# Designing a minibinder against a WG repeat-containing protein

The target is a WG repeat-containing protein from Bacillota, possibly a single domain of it.

Target sequence: MNKIVPQSDIYNYLYNENYNGVRGFVSVDEHSNILKTLDDVFEGNRLDYDNTAFKIGNGVDGISKSVGNADTVYGKITYVLDDATGIKIPKDLQIATNAPYTGRGFTGSKNVVLPELVQDTRPFVDGDILGIYDAKTGELTQQFVYDSDLGWLLK

The starting binder, 66 residues long: GLEPSKLYRQYFEIAGVSPEMVQRQIEFMLQYLPDKTAEDLEALDIEEFFDYIYEVNERVIERVLQ

Computed backbone of the complex, before any changes:
């Protein structure tokens, strides 16, 4: 399983004890391999709207945003799902209003689609991965591994 | 057949999803529905199609837990 996070959240995952788990929209890690471009990564992970790191227009009428303007990195949390407890299939029609998002357990970009699930808060455990990616190239530049005693350790 | 089926029209009206993207979603879903064809899914109304989305996602979870 994985979750893509904007640059502003990376510091919180590394250093803010209140960011002690993964929650919200998540994808199966092997499905995410189809997200080849930065637009695919940002669109497929709901990072392409106002108040996100994605600033190249989705037709946001006169509203450039925001915090994380010109992010240079993004994060990817990767973890092993041990059971179905806390995983939900989204059914909320209100979140289905933005193309290419399909709303009922799928998300996507203008190029690709993939399943999207909702994780109830899952505390980090030994072996969870936080990867730091260059926001322009999509290349992995740093990797942290979670240790239940020491937190995120640079690998 | 490139005329919009009922499903493609309904999906665009509800969620703004293009027929091309619906087709890509069907192709993805077929990986988890070995007893179905694209034609089987294209013949559904939107509510039946949403039930198959739910079934696909249940199978996605099952496969991850193997």
């Amino acid at each position: 399983m994985n979750k893509i996070v904007p640059q502003s959240d990376i510091y919180n995952y590394l250093y803010n004890e209140n960011y002690n788990g993964v929650r919200g929209f998540v994808s199966v890690d092997e499905h995410s391999n189809i997200l080849k471009t930065l637009d695919d990564v940002f669109e497929g992970n709901r990072l392409d709207y106002d108040n996100t790191a994605f600033k190249i227009g989705n037709g946001v009428d006169g509203i450039s945003k925001s915090v994380g303007n010109a992010d240079t990195v993004y994060g990817k949390i990767t973890y092993v799902l041990d059971d179905a407890t806390g995983i939900k299939i989204p059914k909320d029609l209100q979140i289905a209003t933005n193309a290419p998002y399909t709303g009922r357990g799928f998300t996507g970009s203008k190029n690709v689609v993939l399943p999207e699930l909702v994780q109830d808060t899952r505390p980090f455990v030994d072996g969870d991965i936080l990867g730091i990616y260059d926001a322009k190239t999509g290349e992995l530049t740093q990797q942290f591994v979670y240790d239940s005693d020491l937190g995120w350790l640079l690998k | 057949g490139l005329e919009p089926s009922k499903l493609y029209r309904q999906y665009f009206e509800i969620a703004g999803v293009s027929p091309e993207m619906v087709q890509r979603q069907i192709e993805f879903m077929l990986q988890y529905l070995p007893d179905k064809t694209a034609e089987d899914l294209e013949a559904l109304d939107i509510e039946e199609f949403f039930d198959y989305i739910y079934e696909v996602n249940e199978r996605v979870i099952e496969r991850v837990l193997q």

The site consists mostly of loops. Binder helix 2 lies against target His31, Phe106 and the stretch from Lys110 to Pro115. Helix 4 crosses target Arg104, Ile89 and Leu117, and the binder's tail reaches target Leu81 to Ala84.

Every structure and outcome here is computed, and none comes from a binding measurement. Mutations are always in the binder, and each mutant is compared with the current lead, initially the starting design.

## Helix 4 and its neighbours

R24P+N57E+V64I alters binder Arg24, hydrogen-bonded to the target Asn111 backbone; Asn57, bonded to the target Gly105 backbone; and Val64, which rests on target Val28 and Leu81. The predicted effect is neutral for binding, and the lead stays. Pro24 loses its hydrogen bond, Glu57 bonds to the target Glu116 backbone instead, and Ile64 adds target Met1. Gains and losses may cancel.

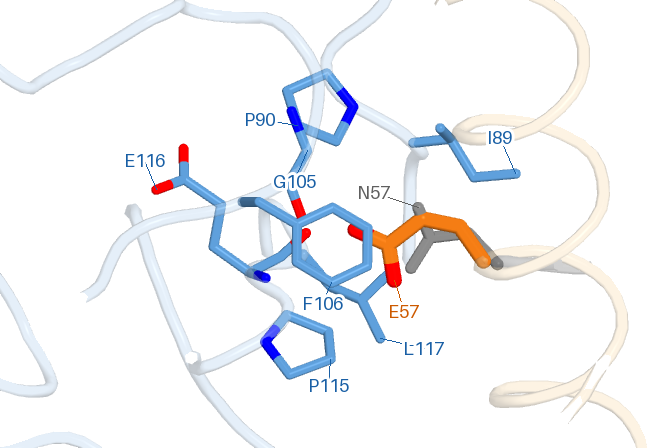
N57E near target Ile89, Gly105, Glu116 and Leu117, with the old side chain gray, the new one orange and target residues blue. Here and below, any dashes link polar atoms that lie close in one sampled model; the text counts only contacts that most of the models share.

Y54F+I61Y+L65I changes Tyr54, against target Ile89 and Lys91; Ile61, among target Ile87, Ile89 and Leu117; and Leu65, on target Leu81, Asp83 and Ala84. With these in place, the binder is predicted to bind far worse. It cannot be placed reliably, so the new contacts are unknown. A bulky tyrosine with a polar tip may fit poorly among aliphatic side chains.

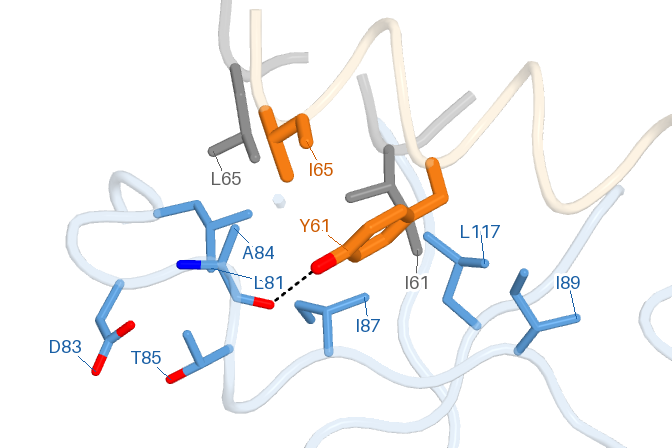
I61Y and L65I with target Leu81, Ala84, Ile87, Ile89 and Leu117.

M21L+I61F replaces Met21, which touches target Lys110, and Ile61 in that same aliphatic cluster. The pair is expected to weaken binding. Again no dependable complex emerges. Both mutants with a ring at position 61 suffer, suggesting limited room, though neither isolates that mutation.

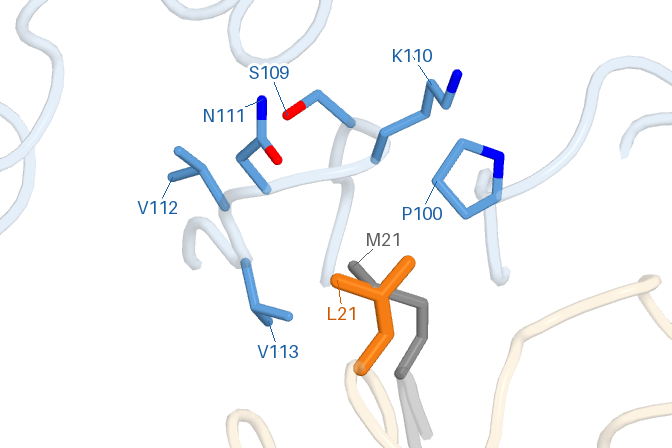
M21L beside target Pro100 and Ser109 to Val113.

V17S+F50N puts polar residues in place of Val17, which grazes target Pro100 to Thr102, and Phe50, which leans on target Arg104. The mutant shows essentially unchanged binding in the model and is not kept. Ser17 has no lasting partner, while Asn50 still meets target Arg104, so that contact apparently needs no ring.

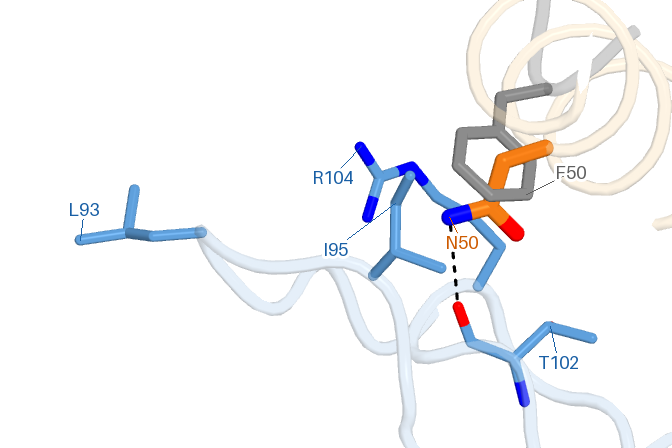
F50N with target Leu93, Ile95, Thr102 and Arg104.

F28L+L65I changes Phe28, set among target His31, Phe106 and Pro115, and Leu65 on the target Leu81 loop. The computed effect on binding is neutral, leaving the lead in place. Leu28 retains only target Pro115, and Ile65 keeps leucine's partners. New packing of Tyr32 on target His31 and Val60 on target Val28 may compensate.

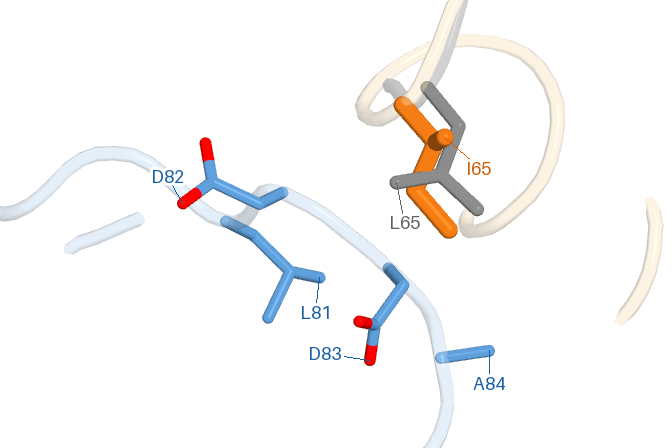
L65I against target Leu81 to Ala84.

F28D+Y32W+I53V alters Phe28 again, along with Tyr32, hydrogen-bonded to target His31, and Ile53, against target Gly105 and Phe106. So modified, the binder plausibly binds worse, according to the prediction. No arrangement is trustworthy enough to inspect. Burying aspartate in a largely nonpolar patch is one likely cost.

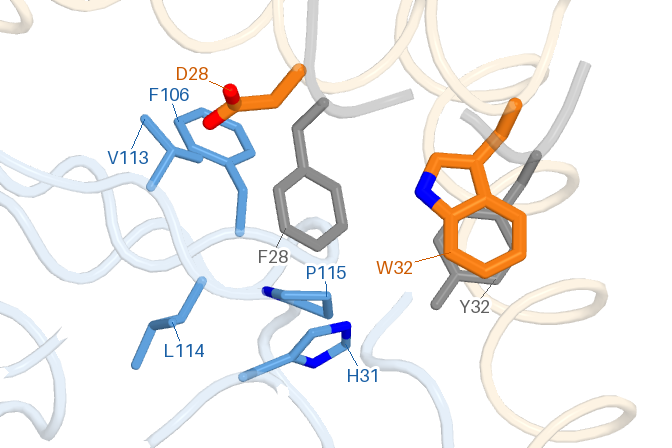
F28D and Y32W near target His31, Phe106 and Pro115.

V17A+F50L+E58Y replaces Val17, at the fringe of target Pro100 to Thr102; Phe50, on target Arg104; and Glu58, on target Ile89. It is expected to leave binding about as is, and is not carried forward. Leu50 adds target Leu93, and binder Asp51 forms a salt bridge with target Lys91. Looser packing of positions 58 and 61 on target Ile89, and losses along helix 2, may offset this.

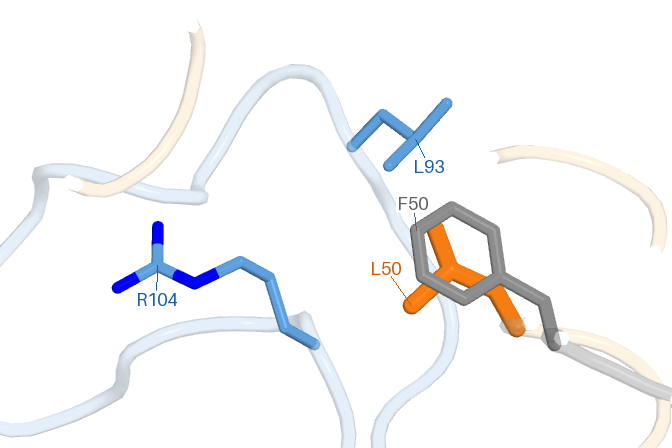
F50L with target Leu93 and Arg104.

## The rim of the site and the binder's tail

I14V+V17I+V64A changes Ile14 and Val17, which only brush target Ala96 and Pro100 to Thr102 respectively, and Val64, on target Val28 and Leu81. The mutant shows greatly improved predicted binding and becomes the current lead.

Val14 and Ile17 remain peripheral, and Ala64 keeps only target Val28. Elsewhere, Gln25 gains target Val113, Val60 gains target Pro115, and Gln66 gains target Val80. The binder may be settling more snugly, but no single mutation can take the credit.

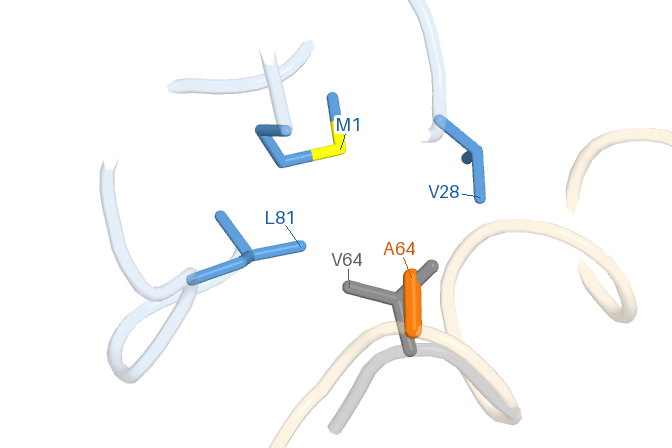
V64A with target Met1, Val28 and Leu81.

A15L+V60I+L65V, built on this lead, changes Ala15, which has no regular partner; Val60, on target His31 and Pro115; and Leu65, along target Leu81 to Ala84. The predicted effect is unfavorable for binding. Leu15 skims target Thr102 and Arg104, Ile60 adds target Val28, and Val65 loses target Asp83. Shorter reach at 65 or crowding at 60 could be responsible.

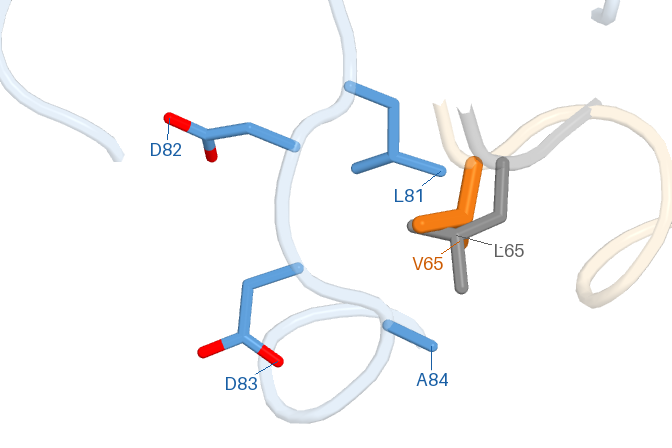
L65V beside target Leu81, Asp82, Asp83 and Ala84.

F50K+L65I replaces Phe50, on target Arg104, and Leu65 on the target Leu81 loop. With both in place, modelled binding is far worse. Lys50 leaves target Arg104, and Ile65 loses target Asp82. Since L65I is tolerated in an earlier mutant, suspicion falls on repulsion between the lysine and the target's arginine.

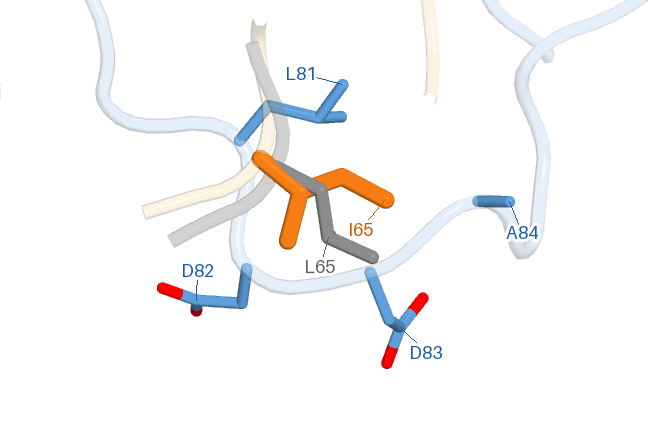
L65I with the target loop from Leu81 to Ala84.

## Around target Phe106 and the flanking loops

F28M+F50G removes the rings of Phe28, which in this lead touches target His31, Phe106, Val113 and Pro115, and Phe50, on target Arg104. This is expected to weaken binding. Met28 holds only target His31 and Phe106, and Gly50 scarcely reaches target Arg104. Lost packing probably matters, and glycine may also loosen helix 4.

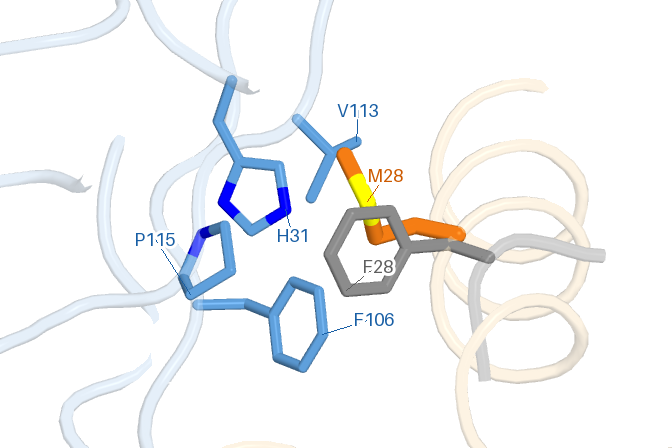
F28M among target His31, Phe106, Val113 and Pro115.

I17L+Q25E+V60A alters Ile17, grazing target Gly108; Gln25, on target Phe106 and Val113; and Val60, on target His31 and Pro115. The mutant shows reduced binding in the prediction. Leu17 stays marginal, Glu25 keeps the same partners, and Ala60 makes only faint contact. A charge beside nonpolar residues and a gap at position 60 are both plausible causes.

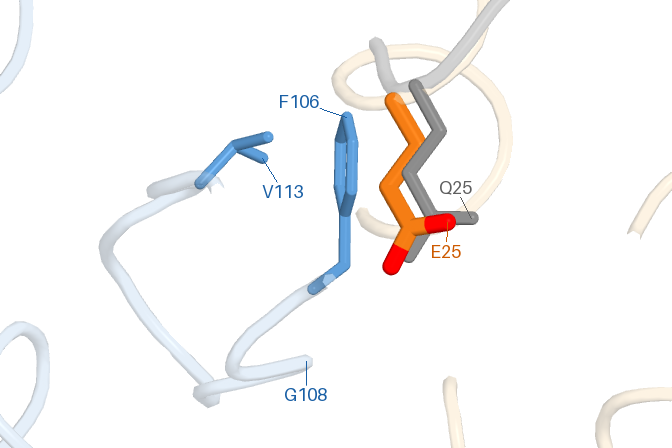
Q25E near target Phe106, Gly108 and Val113.

M21K+I61L changes Met21, against target Lys110 and Val112, and Ile61, among target Ile87, Ile89 and Leu117. The computed effect is strongly unfavorable for binding. Leu61 keeps its partners, but Lys21 makes only glancing contacts, and binder Phe28 and Met29 both lose target Phe106. A positive charge near target Lys110 may displace helix 2.

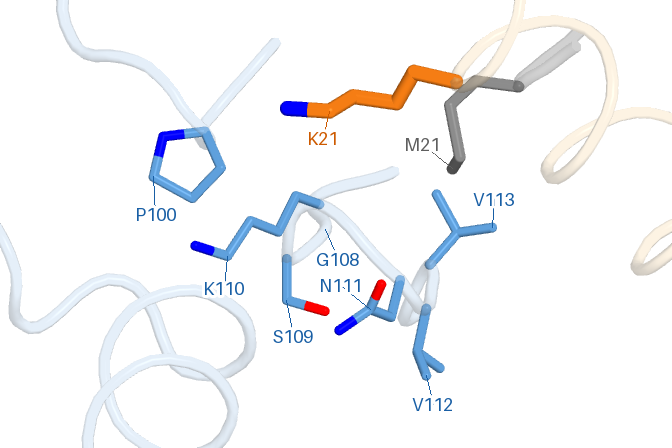
M21K with target Pro100 and Gly108 to Val113.

F28Y+L65E adds a hydroxyl to Phe28, in the target Phe106 patch, and replaces Leu65, along target Leu81 to Ala84. With this pair, the binder is predicted to bind far worse. Tyr28 loses target Phe106 and Val113. Glu65 hydrogen-bonds to the target Ala84 backbone, but gives up target Leu81 and sits near the like charge of target Asp83. Repulsion and lost nonpolar contact likely outweigh the new bond.

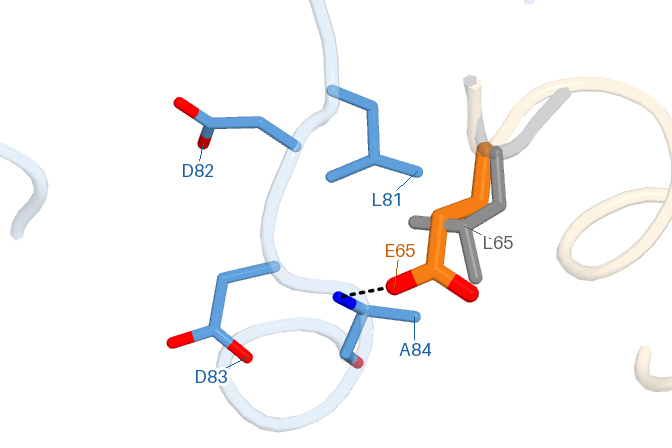
L65E near target Leu81, Asp82, Asp83 and Ala84.

M21F+F28L+N57R replaces Met21, on target Lys110 and Val112; Phe28, in the target Phe106 patch; and Asn57, bonded to the target Gly105 backbone. The combination is expected to weaken binding. Phe21 shifts toward target Tyr101 and Thr107, Leu28 keeps its partners, and Arg57 bonds to the backbone of target Pro90 and Glu116. However, Val60 loses target Pro115 and Ala64 loses target Val28, hinting that the larger side chains disturb the fit elsewhere.

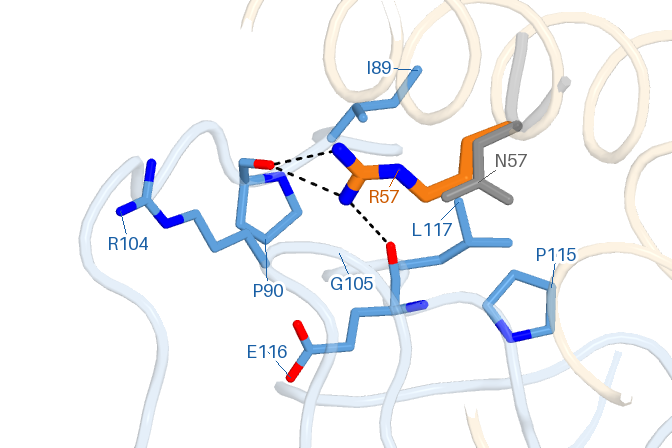
N57R with target Ile89, Pro90, Gly105 and Glu116.

M21V+R24F changes Met21, again on target Lys110 and Val112, and Arg24, bonded to the target Asn111 backbone. The mutant shows reduced modelled binding. Val21 hardly reaches its loop, and Phe24 trades the hydrogen bond for contact with target Ile34 and Val113. Binder Phe28 and Met29 lose target Phe106, which again suggests a shifted helix 2.

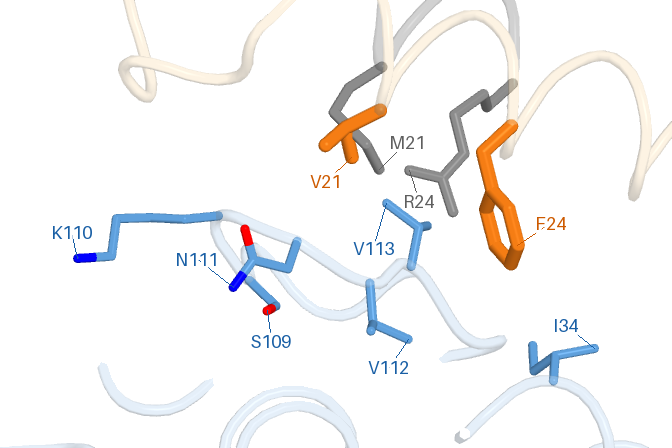
M21V and R24F with target Ile34 and Ser109 to Val113.

F28P+F50W replaces Phe28, in the target Phe106 patch, and Phe50, on target Arg104. The predicted effect is highly unfavorable for binding. The binder finds no convincing placement, so contacts offer no explanation. Proline probably disrupts helix 2, and tryptophan's share cannot be separated.

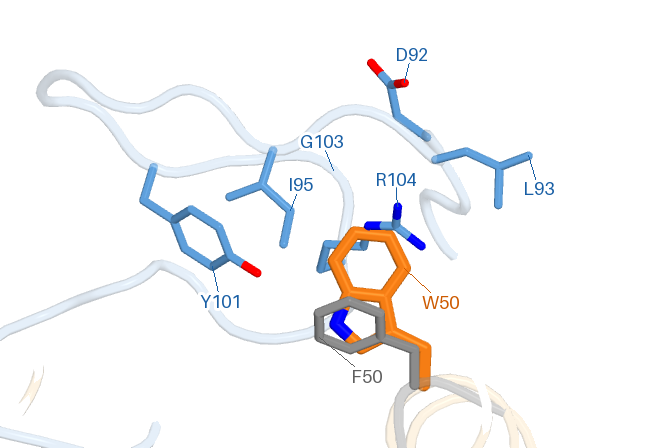
F50W, with the mutant laid onto the current lead's pose, near target Leu93, Ile95, Tyr101 and Arg104.

A15V+Q25R changes Ala15, without a steady partner, and Gln25, on target Phe106 and Val113. With these in place, the binder is predicted to bind better, and it becomes the current lead. Val15 only brushes target Thr102. Arg25 preserves glutamine's packing and adds a hydrogen bond to the target Thr107 backbone. Its long aliphatic stem and hydrogen-donating tip offer the likelier explanation, although the mutations are not tested separately.

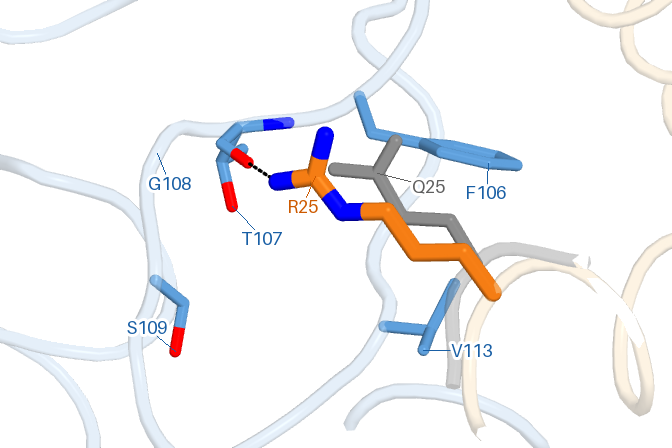
Q25R with target Phe106, Thr107 and Val113.

## The whole interface

The best design carries I14V+A15V+V17I+Q25R+V64A. It is predicted to bind far better than the starting design, with a confidently modelled interface.

Final sequence: GLEPSKLYRQYFEVVGISPEMVQRRIEFMLQYLPDKTAEDLEALDIEEFFDYIYEVNERVIERALQ

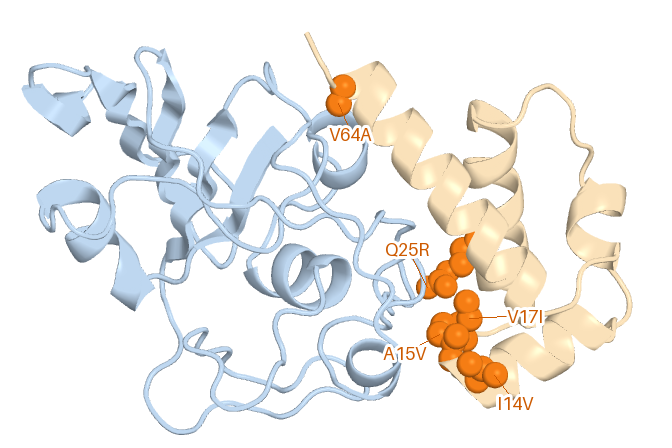
The final complex, with the target pale blue, the binder pale orange and side chains that differ from the start shown as orange spheres.

Because every mutant combines mutations, preferences at single positions are inferences. On helix 2, the predictions favor nonpolar cover for target Phe106 from binder Phe28 and Met29, with Met21 against target Lys110 and Val112. Leucine at 28 is tolerated in one combination. Around this core they favor hydrogen bonds: Arg24 and Arg25 to exposed target backbone, and Tyr32 to target His31.

On helix 4, they favor an uncharged side chain at 50 that reaches target Arg104, Asn57 against the target Gly105 backbone, and moderately sized aliphatic residues, Val60 and Ile61. Toward the tail, the preferred design pairs a small Ala64 with Leu65 along the target Leu81 loop.

The predictions disfavor mutants with rings at 61, aspartate, tyrosine or proline at 28, or very small residues at 50 or 60. They also argue against placing like charges together: lysine at 21 or 50 near target Lys110 or Arg104, and glutamate at 65 near target Asp83.